The target is RNA polymerase sigma factor sigV from uncultured Roseburia sp., possibly just one domain of it.

Target sequence: MDKITNDEFADYASAYQTGLYHLAYAILNNEADAQDAVSEALTKAFEHRNDLRDRTKFRPWIMKIVMSVAKTMLRKRKRSILTEDIDLLQSGSVTETKYSDLLDMVMTLEPKFRIVVILYYYESFSTVEISEIMKIPEGTVRSRLTRAREKLRHMIEL

Starting binder, a 63-residue minibinder: MKTKAEEIDEALQFLGRWLSRIAEEAAESERRGGSPETRRRYAAAFRLALRVGERLIRRILAQ

Computed backbone of the complex, before any changes:
Amino acid sequence: MDKITNDEFADYASAYQTGLYHLAYAILNNEADAQDAVSEALTKAFEHRNDLRDRTKFRPWIMKIVMSVAKTMLRKRKRSILTEDIDLLQSGSVTETKYSDLLDMVMTLEPKFRIVVILYYYESFSTVEISEIMKIPEGTVRSRLTRAREKLRHMIEL
Amino acid sequence: MKTKAEEIDEALQFLGRWLSRIAEEAAESERRGGSPETRRRYAAAFRLALRVGERLIRRILAQ
Repeated sequence: MDKITNDEFADYASAYQTGLYHLAYAILNNEADAQDAVSEALTKAFEHRNDLRDRTKFRPWIMKIVMSVAKTMLRKRKRSILTEDIDLLQSGSVTETKYSDLLDMVMTLEPKFRIVVILYYYESFSTVEISEIMKIPEGTVRSRLTRAREKLRHMIEL
Repeated sequence: MKTKAEEIDEALQFLGRWLSRIAEEAAESERRGGSPETRRRYAAAFRLALRVGERLIRRILAQ
């Protein structure tokens, strides 16, 4: 049977919340906004749970919702930044901390690279699935992964 | 057609099962020795579940 039960939804929410947070954070680069995006995404997902016809597709389905919520929040934040303070954008791309774990290293990458890294390595999506989630050509997904791997390798070797 | 009361009941049942799952995982973690890191992780999981429940109830009541 292909409909998700409320018990299954609760188990998935518990199991996947960290991955949802990491994706939202990769887009928003702000802890409070990422938490809010995950909360909103899970709320929307529960409300629309009967739209999911194949429960084995839960993970890509919820990731699309997180992407949509986070991108909407990012667009609203970018409009506000254009009228307020450009320094926040520059601060978001520069860190002084040494890399304490792999995720910290990933977050120093440009958004387009860290999003594909999160989806591919942390959430184990195929390049085709990432292409659909991000709405970019699969070739672009593959090239971004290649470039991200080189950037990460350079960071580790130094 | 579902009433608001029925929708609230479904939301509360979902929240209750989610919190129970988190509690079971937290108890298992403590049996394995627990750490401040894992305790913070489960506290965050509880807060997320409660916030989602709050959002669901608010939306149902606003309909």

Structures and binding effects here are all computed, never measured, so read every "better" or "worse" as a prediction.

The first mutant carries one substitution, W18V, in the binder's helix 1. When W18V is modeled, the complex with the target is strongly destabilized. In the starting design, W18 packs against A10, A13, S14 and L42 of the target. The model gives no trustworthy placement for V18, so its new contacts can't be read. The likely reason is size: valine is much smaller than tryptophan and has no aromatic ring, so it probably can't cover the same patch. The starting design stays the running best.

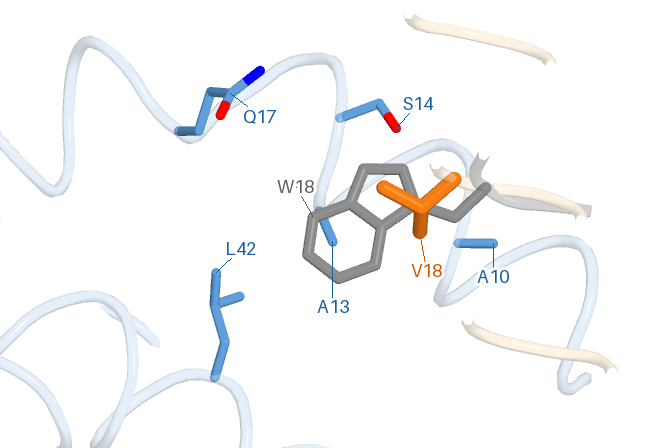
Close-up of W18V, with the old side chain in gray, the new one in orange and target residues A10, A13, S14, Q17 and L42 in blue. Here and below, any dashes link polar atoms that lie close in one sampled model; the text follows the consensus of the predictions, so the two can differ.

Next is a mutant with four substitutions: E10A and E25D in helix 1, R51M and R55I in helix 2. The predicted effect on binding is strongly unfavorable. Before the change, the binder's E10 forms a salt bridge with the target's R49, and E25 hydrogen-bonds to S14. R51 pairs with D36, while R55 reaches both D36 and E40 and also hydrogen-bonds to S39. None of the four new side chains is placed reliably. Three of them give up a charge that had an opposite partner on the target, which may be the trouble, but the four can't be separated here. The running best is unchanged.

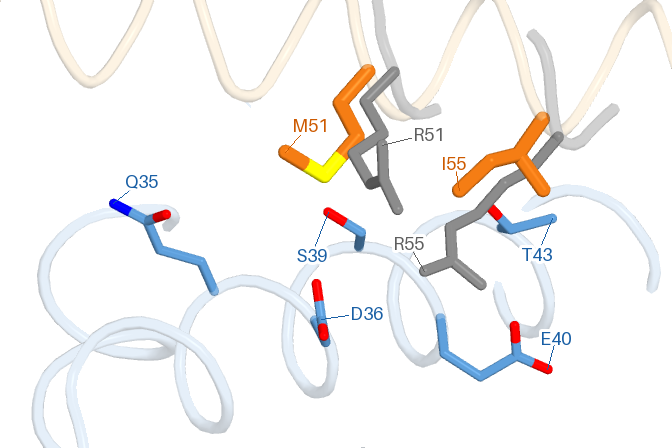
Close-up of R55I and R51M, with target residues D36, S39, E40 and T43 among those drawn, along with Q35.

V52H swaps a small greasy side chain in helix 2 for a polar, aromatic one. V52H is likely a setback, and a large one. V52 sits against the target's S39 and L42 in the running best, whereas H52 has no dependable modeled position. My inference is that histidine's polarity is a poor match for L42, which wants a nonpolar neighbor. The running best stays as it was.

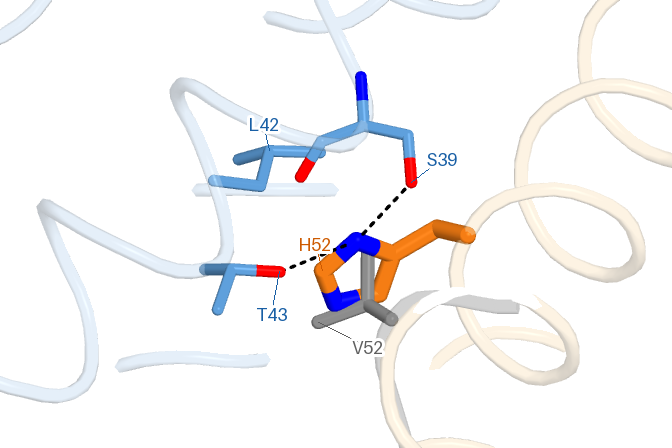
Close-up of V52H, with target residues S39, L42 and T43.

R55K changes one positively charged residue of helix 2 for another. With R55K, the binder is predicted to bind the target more avidly, by a clear margin. R55 has salt bridges with the target's D36 and E40, a hydrogen bond to S39, and packing on S39, E40 and T43. K55 keeps the E40 salt bridge, the S39 hydrogen bond and the T43 packing, but lets go of D36. Keeping the positive charge probably matters in this acidic spot. Why fewer contacts should score as an improvement isn't something the contacts explain. R55K is carried forward, and the mutants below are built on it.

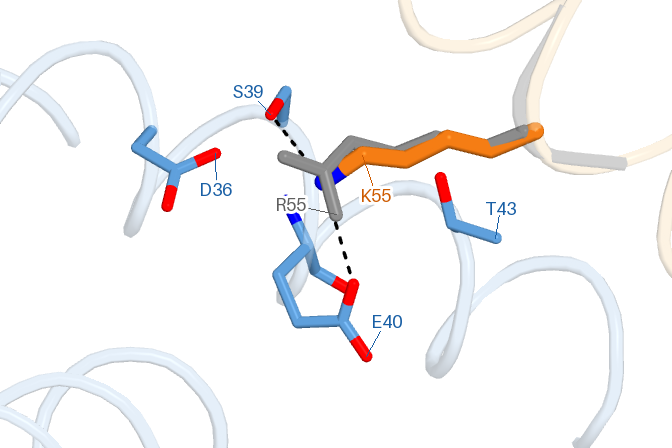
Close-up of R55K, with target residues D36, S39, E40 and T43.

Another four-part mutant combines E10Y, R17Q and E25A in helix 1 with L56R in helix 2. On the target, this set is a probable impairment, and a large one. In the running best, E10 pairs with the target's R49, R17 packs on D7 and A10 and forms a salt bridge with D11, E25 hydrogen-bonds to S14, and L56 packs on T43, F46 and E47. The replacements have no reliable pose. Losing the charge pairs at 10 and 17 could hurt, as could placing a charge at 56 beside F46, but nothing here isolates a culprit. The running best stands.

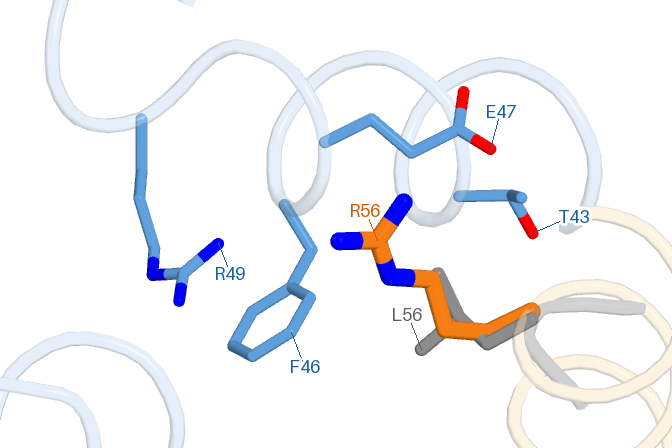
Close-up of L56R, laid onto the earlier design's pose, with target residues T43, F46, E47 and R49.

L56Y tests that helix 2 position alone, with an aromatic side chain in place of leucine. When it is modeled, the complex is strongly destabilized. Oddly, Y56 packs on the same three target residues as L56 did: T43, F46 and E47. Elsewhere, the binder's R17 even picks up a salt bridge with D7, and R51 one with D36. So the contact list doesn't explain the result. Tyrosine is bulkier and carries a polar hydroxyl, and one of those may not suit this spot. The running best doesn't move.

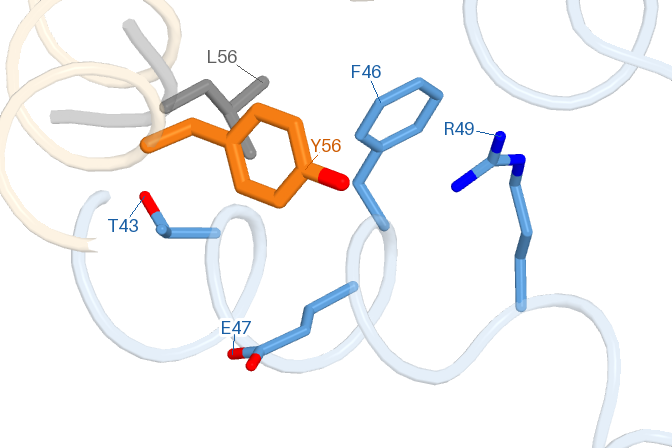
Close-up of L56Y, with target residues T43, F46, E47 and R49.

E10K reverses the charge at position 10 in helix 1. Its predicted effect on binding is unfavorable, plainly so but not among the largest drops. E10 forms a salt bridge with the target's R49. K10 instead sits near R49 with the same positive charge, though its backbone does hydrogen-bond to the target's N6. Repulsion between like charges is the natural inference, and the new backbone contact doesn't seem to make up for it. The running best is kept.

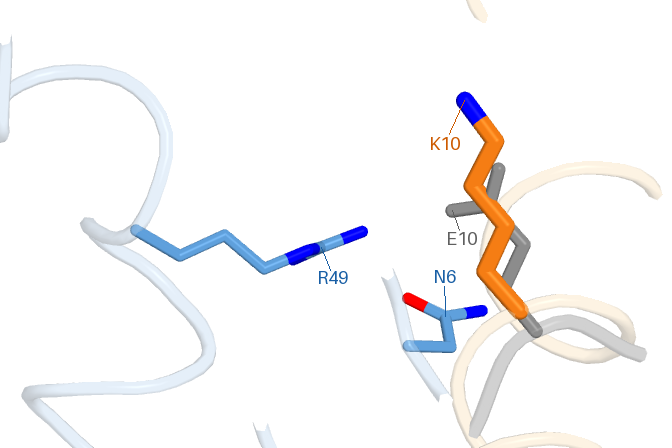
Close-up of E10K, with target residues N6 and R49.

Now a mutant with E10L and R17H in helix 1, plus L48Y and R59I in helix 2. This combination is likely a severe setback. In the running best, E10 pairs with the target's R49 and R17 with D11. L48 packs on Q17, V38, S39 and L42, and R59 bridges to E40 and E47 while packing on T43. No new side chain has a dependable pose. Removing charge at 10 and 59 breaks up opposite-charge pairs, which probably costs something, but the share owed to each substitution is unknown. The running best remains in place.

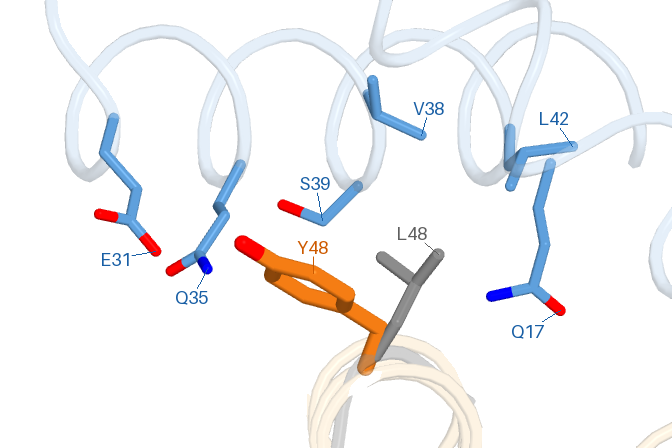
Close-up of L48Y, laid onto the earlier design's pose, with target residues Q17, E31, Q35, V38, S39 and L42.

L48E puts a negative charge at a greasy position of helix 2. With it, the binder is predicted to bind the target far less avidly. L48 packs on the target's Q17, V38, S39 and L42. E48 still packs on V38 and S39 and hydrogen-bonds to S39, both to its side chain and to its backbone, but it loses Q17 and L42. Nearby, W18 gains packing on Q17 and R59 on E47, while K55 loses its hydrogen bond to S39. The new hydrogen bonds probably don't repay burying a charge among nonpolar neighbors. The running best holds.

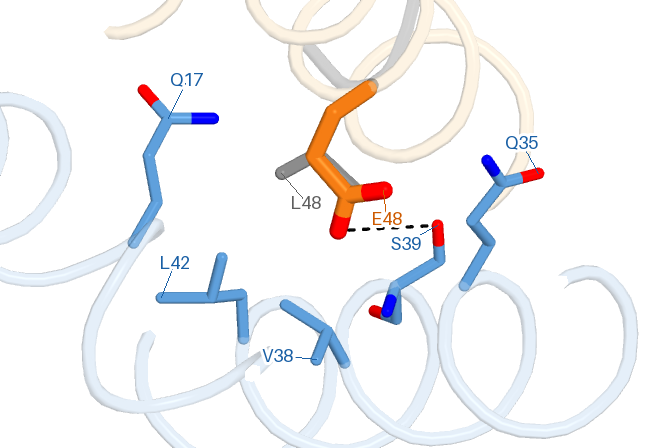
Close-up of L48E, with target residues Q17, Q35, V38, S39 and L42.

The next mutant looks gentler: F14L and I22V in helix 1, R41N and L48I in helix 2. On the target, it is a probable impairment, again a large one. L14 packs on the same target residues as F14, namely F9, A10 and F46. Position 22 only grazes S14 and Q17 either way, and position 41 has no lasting contact before or after. I48 packs on Q35 and V38, giving up Q17, S39 and L42. W18, R21 and A45 each gain a contact with the target, while K55 loses S39. Less aromatic surface at 14 may contribute, but the substitutions came together, so that's only a guess. The running best is unchanged.

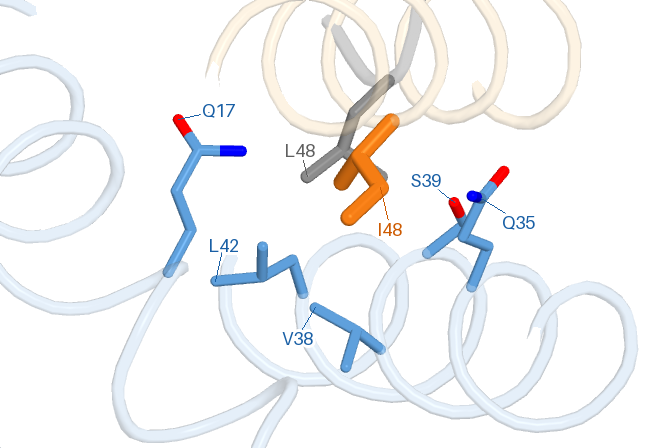
Close-up of L48I, with target residues Q17, Q35, V38, S39 and L42.

R59P removes an arginine near the end of helix 2. When R59P is modeled, the complex is strongly destabilized. R59 has salt bridges with the target's E40 and E47 and packs on T43; P59 makes no steady contact with the target at all. K55 also loses its hydrogen bond to S39. The simplest inference is the loss of a positive charge facing two acidic residues. The running best stays.

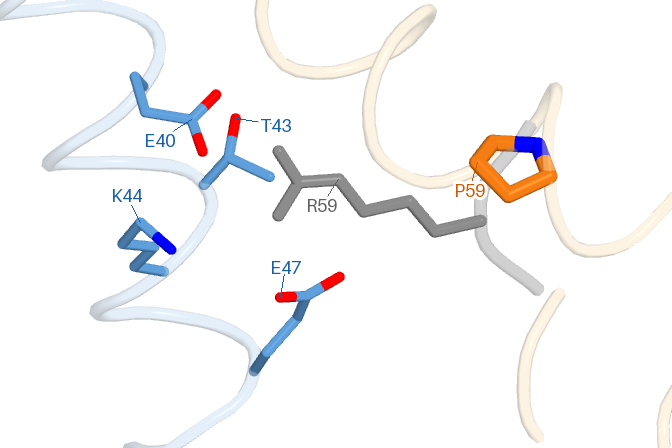
Close-up of R59P, with target residues E40, T43, K44 and E47.

L48S returns to position 48, this time with a small polar side chain. The predicted effect on binding is strongly unfavorable. All of L48's packing on the target's Q17, V38, S39 and L42 goes, replaced by one hydrogen bond from S48 to S39. F14, W18 and R21 add packing on A13, Q17 and S14 respectively, and K55 drops its bond to S39. Serine is probably too small and too polar to fill in for leucine here. The running best isn't replaced.

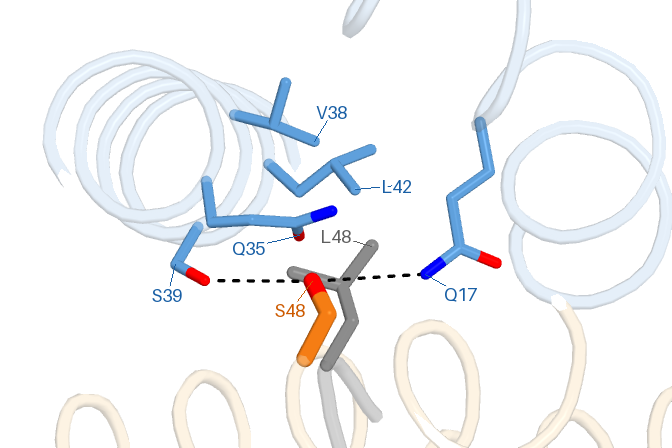
Close-up of L48S, with target residues Q17, Q35, V38, S39 and L42.

A45K, in helix 2, trades a tiny side chain for a long, charged one. A45K is likely an improvement, and a clear one. A45 merely grazes the target's Q17. The side chain of K45 hydrogen-bonds to the backbone of S14, its own backbone hydrogen-bonds to Q17, and it packs on Q17 as well. W18 also gains packing on Q17, and R51 a salt bridge with D36. A longer side chain with a polar tip probably suits this polar edge of the target better than alanine. A45K joins R55K in the running best.

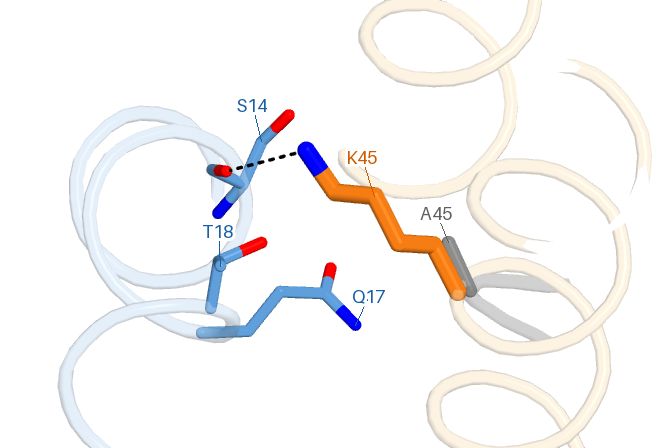
Close-up of A45K, with target residues S14, Q17 and T18.

The next mutant bundles E10D, S20E and I22L in helix 1 with A44S in helix 2. With these four, the binder is predicted to bind the target more avidly, again by a clear margin. D10 keeps the salt bridge with the target's R49 and adds a hydrogen bond to N6 and packing on it. Q13 also gains a hydrogen bond to N6 and packing there. S44 hydrogen-bonds to Q35, and K45 trades its bond to S14's backbone for one to T18. E20 touches nothing on the target, and L22 only grazes S14 and Q17, as isoleucine did. The N6 contacts are a plausible reason, but no single substitution can claim the gain. All four are carried forward.

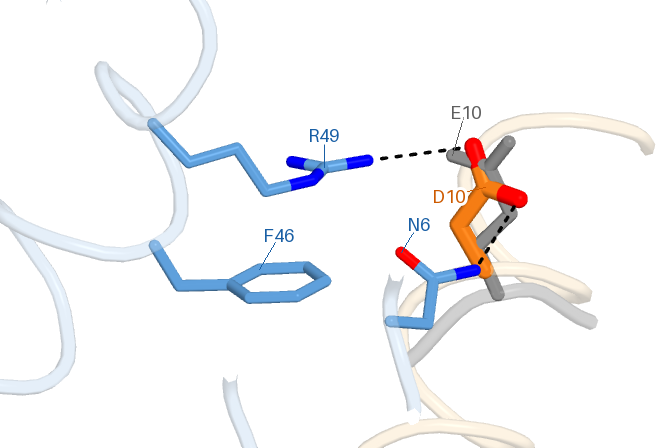
Close-up of E10D, with target residues N6, F46 and R49.

L48V tries a slightly smaller aliphatic side chain at 48. On the target, it is a probable wash. In the new running best, L48 packs on Q17, V38 and S39; V48 packs on Q35 and S39, and K55 loses its hydrogen bond to S39. Valine is still nonpolar, which may be why the swap is tolerated. With no gain, the running best keeps leucine.

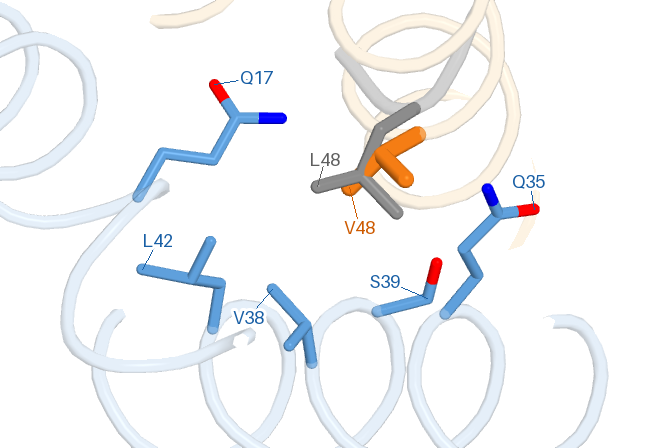
Close-up of L48V, with target residues Q17, Q35, V38, S39 and L42.

R40M replaces a charged residue of helix 2 with a nonpolar one. When it is modeled, the complex is essentially unaffected. Neither R40 nor M40 has a steady contact with the target, which fits the flat result. S44 does lose its hydrogen bond to Q35, hinting that this bond counts for little. The running best stays put.

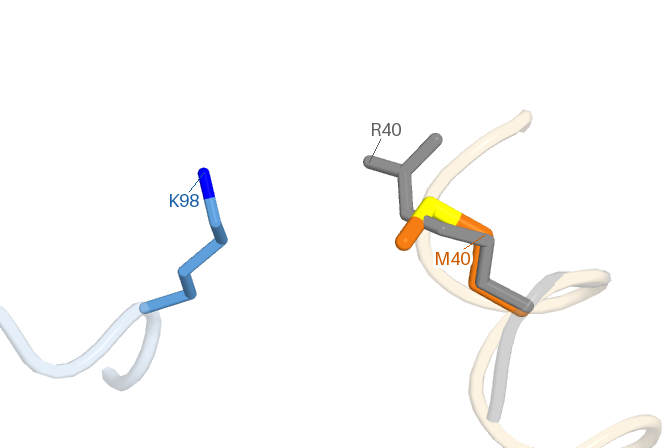
Close-up of R40M, with target residue K98.

L48F puts a large aromatic ring at 48. Its predicted effect on binding is unfavorable, to a plain but not extreme degree. F48 actually touches more of the target than L48: Q17, Q35, V38, S39 and L42. D10 gains packing on F46 and R51 a hydrogen bond to Q35. In exchange, W18 loses both its packing on Q17 and its hydrogen bond to it, and S44 loses Q35. The bulkier ring may be crowding out W18's contact with Q17. The running best is retained.

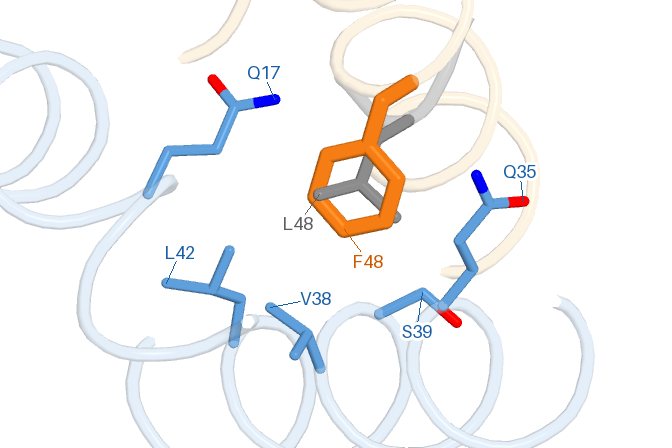
Close-up of L48F, with target residues Q17, Q35, V38, S39 and L42.

E37Y swaps an acidic residue early in helix 2 for an aromatic one. E37Y is likely a wash. Neither side chain has a steady contact with the target, so there's little for the change to act on. The running best is unchanged.

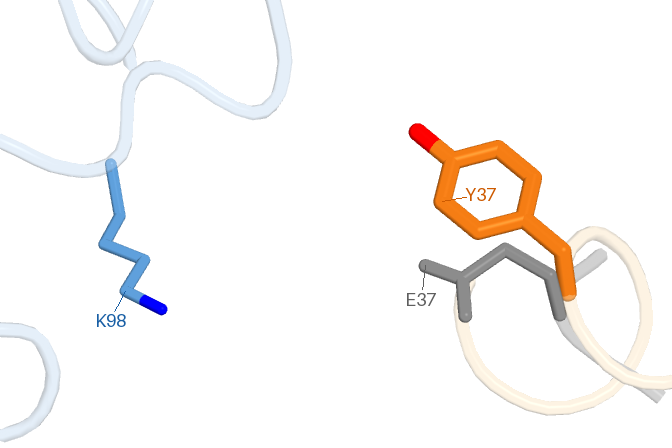
Close-up of E37Y, with target residue K98.

The best design overall is therefore the one carrying R55K, A45K, E10D, S20E, I22L and A44S, predicted to bind far better than the starting binder.

Best design: MKTKAEEIDDALQFLGRWLERLAEEAAESERRGGSPETRRRYASKFRLALRVGEKLIRRILAQ

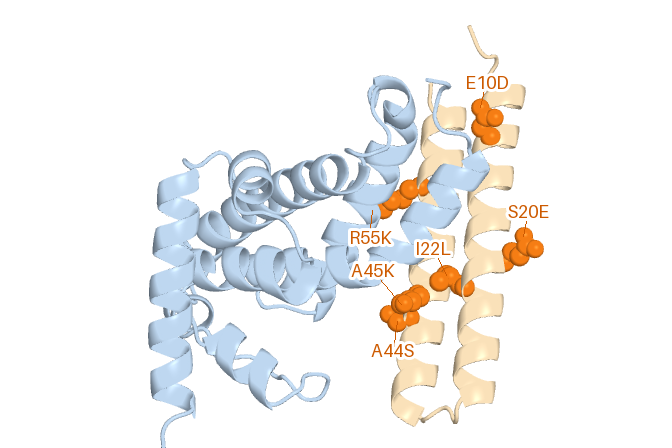
The whole final complex, target in pale blue and binder in pale orange, with the side chains that differ from the start shown as orange spheres.

So what does this target want from a binder? The predictions favor a greasy center framed by matched charges. In helix 1, keep a tryptophan at 18 against the target's A10, A13, S14 and L42, since valine does badly there. F14 packs nearby on F9, A10 and F46, but it was only changed alongside others, so its importance is less certain.

In helix 2, position 48 wants a mid-sized aliphatic: leucine and valine come out level, phenylalanine is worse, and glutamate and serine are much worse. Isoleucine and tyrosine appear only in poor combinations, so they remain unresolved. Keep valine at 52 rather than histidine, and leucine at 56 rather than tyrosine, even though the contacts don't explain that second preference.

Around that center, match charge to charge. Position 10 favors an acid facing R49; lysine is worse, and aspartate arrives in a winning group. Position 55 favors lysine over arginine near E40, and 59 favors arginine over proline near E40 and E47. R17 by D11 and R51 by D36 look sensible to keep, though neither was tested alone. Lysine at 45 is favored over alanine, beside Q17 and T18.

Avoid polar or charged side chains in the greasy center, and like charges near R49. Don't expect much from positions 37 and 40, which don't touch the target. And don't judge by contact counts alone: R55K drops a salt bridge and is predicted to improve, while L48F gains contacts and is predicted to lose ground.